# Fitting a minibinder to an exposed strand edge

An exposed strand edge poses a mixed chemical problem: its backbone needs hydrogen-bond partners, while the side chains around it range from oily to charged. Here the edge belongs to an MD-2-related lipid-recognition domain-containing protein from Chironomus riparius. All structures and outcomes below come from computational prediction, and none from experiment.

Target sequence: MKTISCDMYKPSFTKVVSNSFCEINQITVDGCDPNKTWCYIPRGTNATIKVEFVPHFCSRHVSMDMHVQLGSNKFNISKHIDNEACKFMTCPVESFIKNEYKYTDTISRNLPKGMYLALFVMREDINPKCCFGIKVGIN

Starting binder, 65 residues: MSAKEKVRKLIKEGKFPPSIGIRLVVLSGNTESKSFETADEAIEFAAKSDNFDEIVEKVIKEINQ

The predicted pose of the binder on its target:
Amino acid sequence: MKTISCDMYKPSFTKVVSNSFCEINQITVDGCDPNKTWCYIPRGTNATIKVEFVPHFCSRHVSMDMHVQLGSNKFNISKHIDNEACKFMTCPVESFIKNEYKYTDTISRNLPKGMYLALFVMREDINPKCCFGIKVGIN
Amino acid sequence: MSAKEKVRKLIKEGKFPPSIGIRLVVLSGNTESKSFETADEAIEFAAKSDNFDEIVEKVIKEINQ
């Protein structure tokens, strides 16, 4: 799966999101070909994302937000994931020490079929530090 | 109970998953580009549609299946 820069996907909230505080080394999704642009996931199944990154900041605690775009509409769905990023990666975050974010969740059976852009934004309190995105086809 | 009140009750009870907000917006047929920070924003957007009551009943029926 290709890494998608957050500069190409700007979230709907008021703060600019960039990767000036992170190097995103690799994004993989279980069951998806890493050489394909789109990852197709059946509704009602589990999806696991793994992100290898190198932070350029230090923090005791970080949170994870999630946004999706379907067509011309963008949705902040952060209330529907576990935002405690430290459960799914090493905390405290240490500058220039490689880290991995691993998150599993179930794709709702009620999610409309379509081609989604999913964006994860890691933040320290209200300050975005890191972001990564994937292109997912929900069927 | 009005269609909005039904949906807001589900939100208050923590029973309004993001797929339902997305579903409401899609079913509304409104092609305006919009970013939604909350479920209430999606509800108000979809409520501009003349068929909102039908949309809400369809969505509630889908949830209960």

Initially, the binder's strand pairs with target K74 and N76, and its first helix lies against target F75, I77, H80 and the loop from S108 to P112. Each trial modifies the baseline, the best design so far. Residues belong to the binder unless marked as the target's.

## 1. V26→E and D40→E

V26, in the first helix, grazes target L70, while D40, in the second, has no lasting target contact. The variant is predicted to bind worse, and the baseline stands. No reliable pose emerges, so contacts cannot explain the loss, and neither replacement can be singled out.

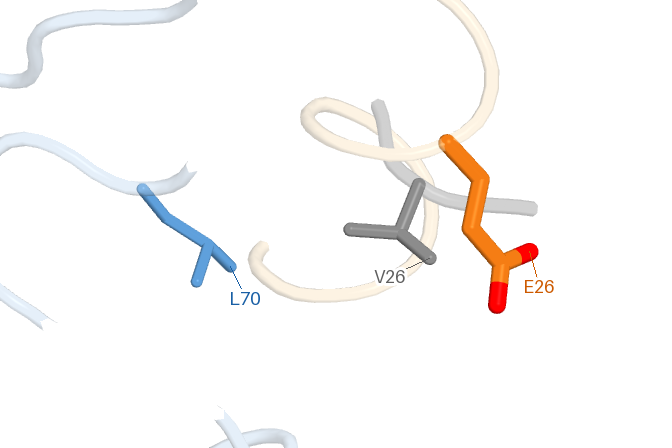
V26→E overlaid on the baseline's pose near target L70, with the old side chain gray, the new one orange and the target residue blue. Throughout, dashed lines are the polar contacts of just the one model drawn; the description keeps to bonds found in a majority of the models.

## 2. F16→D and K34→N

Loop residue F16 brushes target H80, and strand residue K34 makes backbone hydrogen bonds with target N73 and K74. This pair is predicted to bind better and becomes the baseline.

D16 hydrogen-bonds to target S108. N34 keeps the backbone bonds, extends the pairing to target S72 and adds a hydrogen bond to target N73. Nearby, P17 settles against target H80, and S19 shifts its bond from target S108 to the backbone of target L111. Better polar matching at either site could account for the gain.

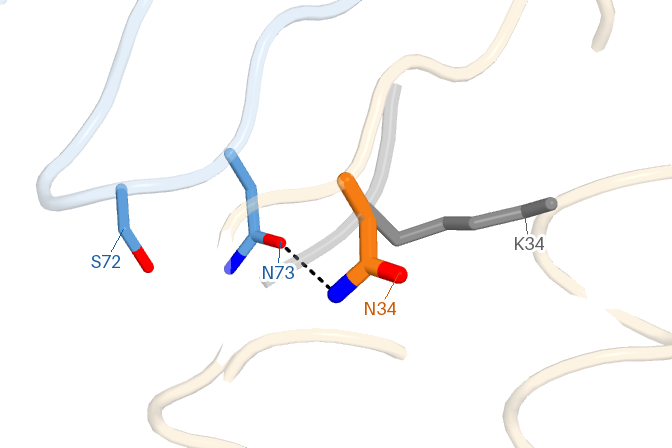
K34→N beside target S72 and N73.

## 3. D16→N, V26→L and S35→N

D16 bonds to target S108, while V26 and strand residue S35 lightly touch target L70 and K74, respectively. Predicted binding is worse, so the baseline stays. N16 still bonds to target S108, L26 rests against target L70 and P112, and N35 remains peripheral, but S19 loses its bond to target L111. That loss, or the missing negative charge, may outweigh the added packing.

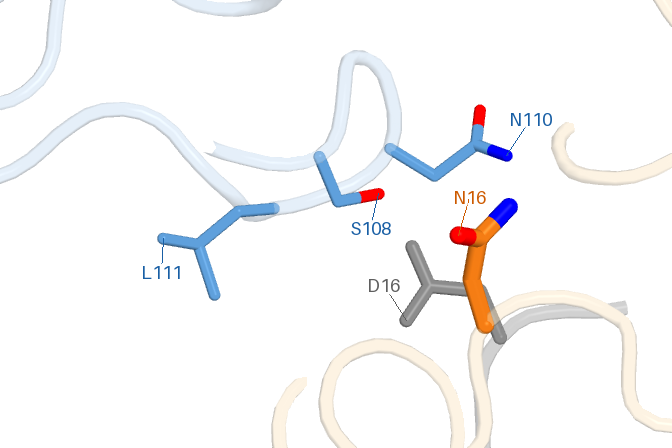
D16→N with target S108, N110 and L111.

## 4. P18→S, I22→R and T38→R

In the first helix, P18 lies against target I77 and H80, and I22 against target F75 and P112. Loop residue T38 has no stable partner. The variant is predicted to bind far worse and cannot be placed with confidence. Forcing a charged arginine into a nonpolar contact is a plausible cause, although the other replacements may contribute.

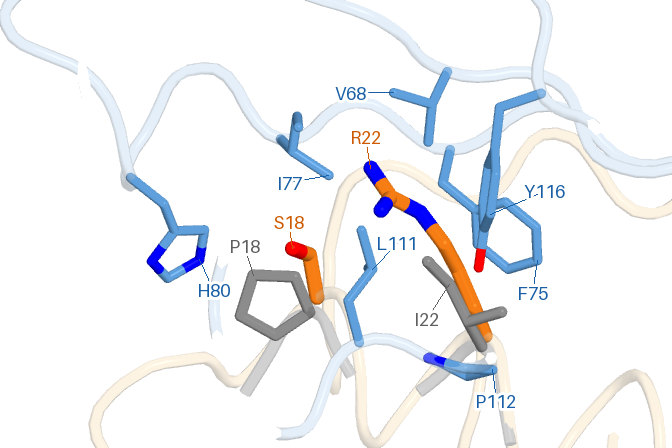
I22→R and P18→S overlaid on the baseline's pose, near target F75, I77, H80 and P112.

## 5. F36→V

F36 pairs its backbone with target K74 and N76 and packs against target N73 and F75. With valine, the design is predicted to bind far worse, and its pose is uncertain. Valine generally suits strands and offers the same backbone groups, so the loss probably reflects the missing aromatic ring.

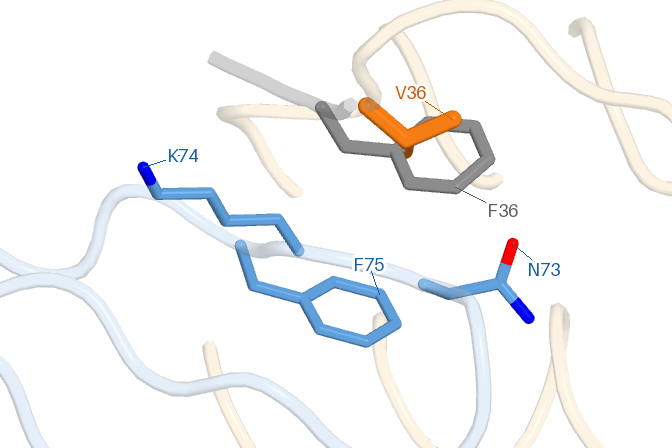
F36→V overlaid on the baseline's pose beside target N73, K74 and F75.

## 6. R23→L

R23, in the first helix, contacts target P112 and bonds to the backbone of target N110, with target R43 close by. The leucine variant is predicted to bind far better and becomes the baseline.

L23 keeps the contact with target P112, while D16 gains a bond to target N110 and S19 regains one to target S108. Relieving repulsion between the two arginines likely matters more than the hydrogen bond given up.

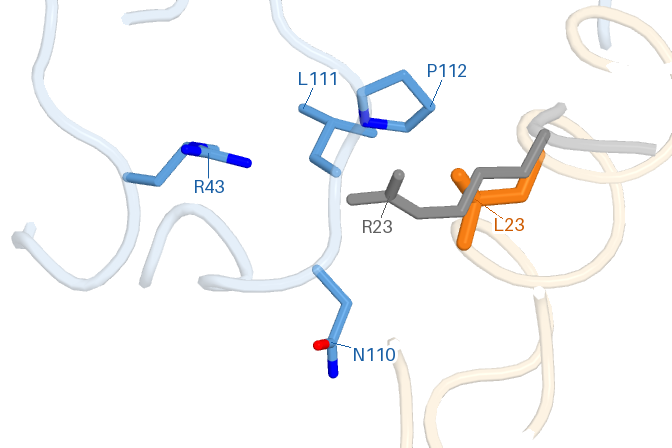
R23→L among target R43, N110, L111 and P112.

## 7. I63→N

I63, in the third helix, leans on target N110. The replacement is predicted to bind far worse. N63 hydrogen-bonds to that same residue, but D16 loses its bond there and S19 loses its bond to target L111. The new amide may disturb this polar network, or support the binder's helix packing less well than isoleucine.

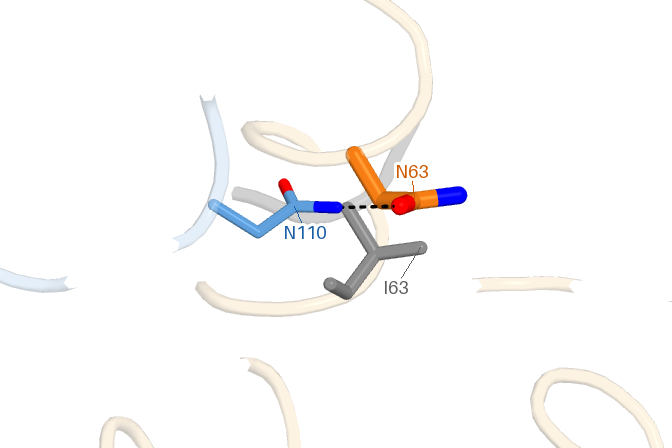
I63→N next to target N110.

## 8. T38→S

T38 now skims target K79 from the loop after the strand. Serine is predicted to bind better and is carried forward. It touches target K79 just as lightly, so the contacts do not explain why removing a methyl group helps.

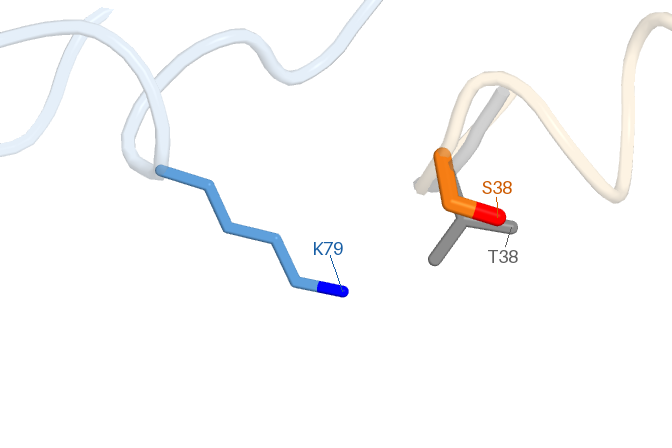
T38→S near target K79.

## 9. P18→I, L23→Y and F36→I

P18 rests on target H80, L23 on target P112, and F36 on target N73 and F75. Together the replacements are predicted to bind far worse. I18 and Y23 keep their partners, and I36 keeps the strand pairing but no longer packs against target N73. The bonds from D16 to target N110 and from S19 to target S108 also disappear. A need for the ring at 36 would fit trial 5, though it is not isolated here.

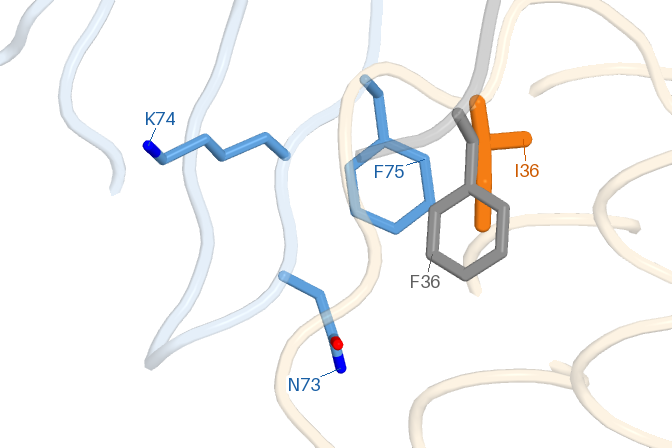
F36→I alongside target N73, K74 and F75.

## 10. P17→A and V26→P

P17 begins the first helix against target H80, and V26 only just reaches target L70. Predicted binding becomes far worse. A17 makes scant contact, P26 has no steady partner, and V25 and F36 both withdraw from target N73. Proline late in a helix removes a backbone hydrogen-bond donor and may distort it, but weaker packing at 17 could also count.

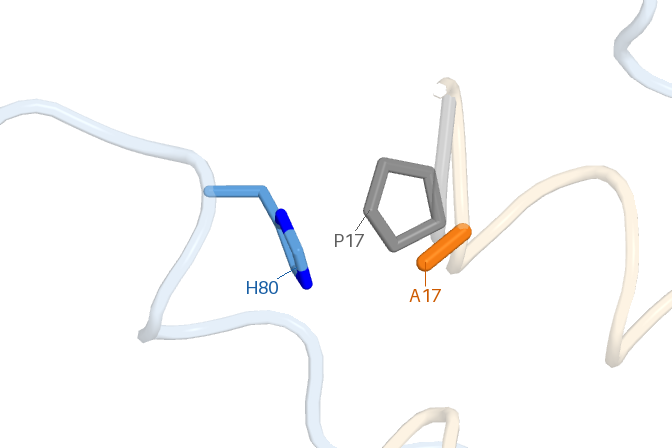
P17→A beside target H80.

## 11. D16→N

D16 hydrogen-bonds to target S108 and N110. On its own, this replacement is predicted to bind far worse and yields no dependable pose. Asparagine has nearly the same shape, which suggests that the carboxylate matters, through its charge or its paired acceptor oxygens. Trial 3 points the same way.

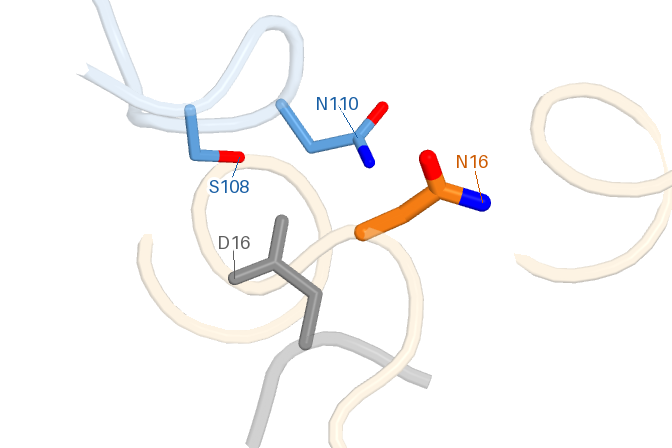
D16→N overlaid on the baseline's pose with target S108 and N110.

## 12. S33→L

S33, just before the strand, bonds to the backbone of target S72. Leucine here is predicted to bind far worse. It packs against target S72 without that bond, and N34 loses a bond to target N73 while N30 gains one. A small hydroxyl side chain probably secures the approach to the strand in a way that a bulky hydrocarbon cannot.

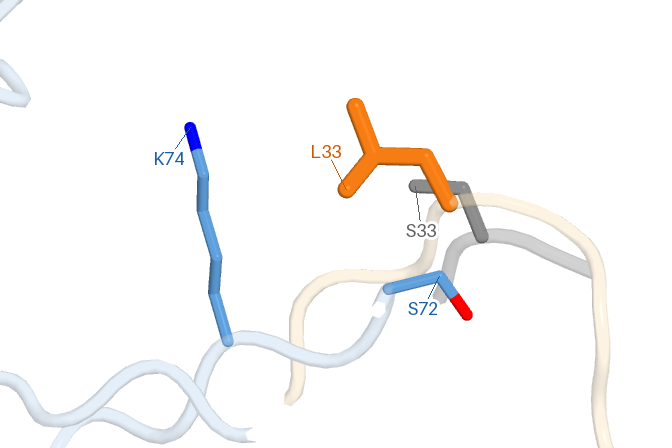
S33→L near target S72 and K74.

## 13. G21→A, L23→M and V26→E

Along the first helix, G21 grazes target F75, L23 sits on target P112, and V26 brushes target L70. The combination is predicted to bind better and becomes the baseline.

A21 and M23 keep similar contacts, and E26 packs against target L70, presumably through its methylene groups. P18 gains contact with target I77 and A42 with target F75, although D16 releases target N110 and V25 leaves target N73. Alanine and glutamate favor helices more than glycine and valine do, so a steadier helix is a possible reason, with no single replacement earning the credit. E26 also appears in trial 1, so its presence alone does not decide the outcome.

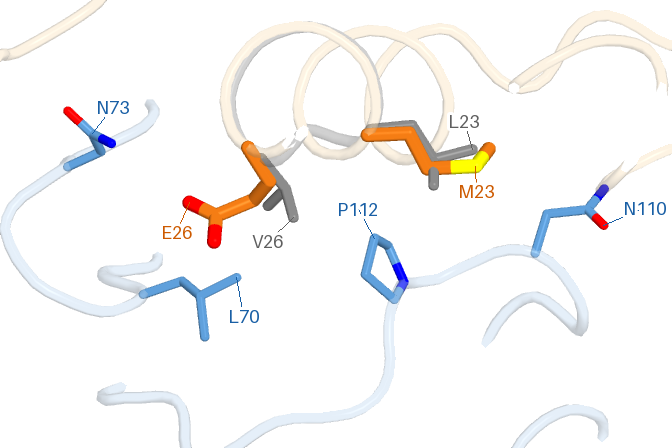
L23→M and V26→E with target L70, N73, N110 and P112.

## 14. S35→T

S35 makes glancing contact with target K74. Predicted binding is about the same, and the baseline keeps serine. T35 packs more fully against the lysine, but this extra contact apparently adds little.

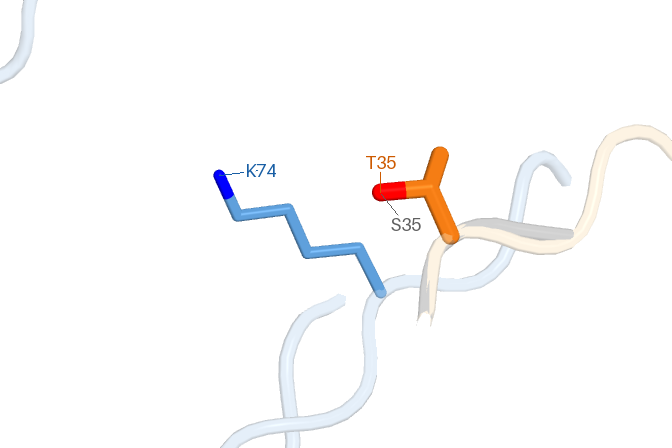
S35→T beside target K74.

## 15. S35→T and I63→V

S35 skims target K74, and I63 rests against target N110. The variant is predicted to bind about as well as the baseline, which is retained. T35 lightly touches target S12 and K74, and V63 preserves the contact with target N110. Set beside trial 7, this suggests that nonpolar character matters more than exact size at 63.

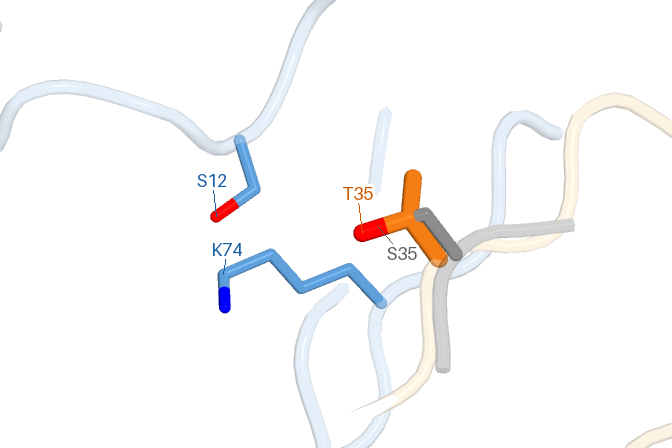
S35→T with target S12 and K74.

## 16. I22→K

I22 packs against target F75 and P112. The lysine variant is predicted to bind far worse, with no trustworthy pose. As with arginine in trial 4, the likely cost is placing a charge against a hydrophobic patch, and here the position is tested alone.

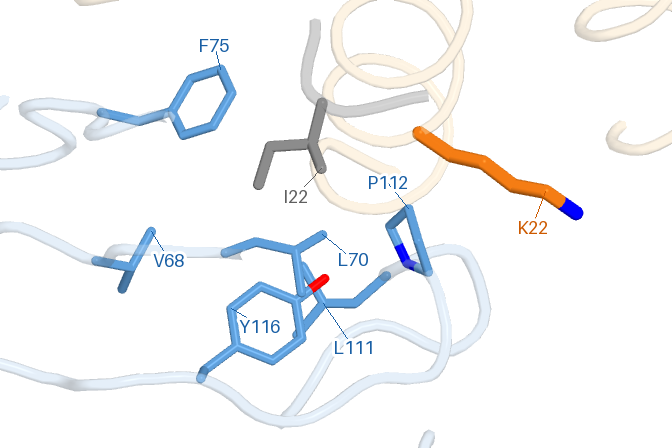
I22→K overlaid on the baseline's pose among target V68, L70, F75, L111, P112 and Y116.

## What the target wants from a binder

The best design comes from trial 13 and is predicted to bind far better than the start. It carries F16→D, G21→A, R23→M (by way of leucine), V26→E, K34→N and T38→S.

Final sequence: MSAKEKVRKLIKEGKDPPSIAIMLVELSGNTESNSFESADEAIEFAAKSDNFDEIVEKVIKEINQ

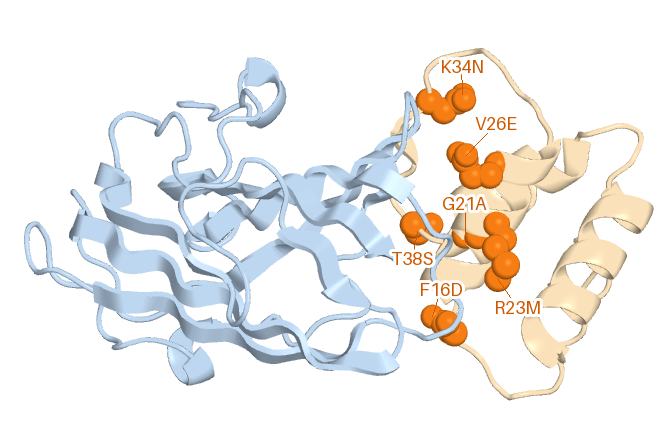
The final complex, with the target pale blue, the binder pale orange and side chains that differ from the start as orange spheres.

The predictions favor a binder strand paired with target S72 to N76, with a small hydrogen-bonding S33, an aromatic F36 and, less certainly, N34. Beside it, they favor a helix that presents hydrophobic I22 to target F75 and P112, leucine or methionine at 23, and P17 and P18 toward target H80. The target loop around S108 and N110 is best met by acidic D16, the hydroxyl of S19 and an aliphatic residue at 63. Serine is preferred to threonine at 38, while either serves at 35.

The predictions disfavor positive charge at 22 or 23, a neutral amide at 16 or 63, leucine at 33, a branched aliphatic residue in place of F36 and, tentatively, proline late in the first helix.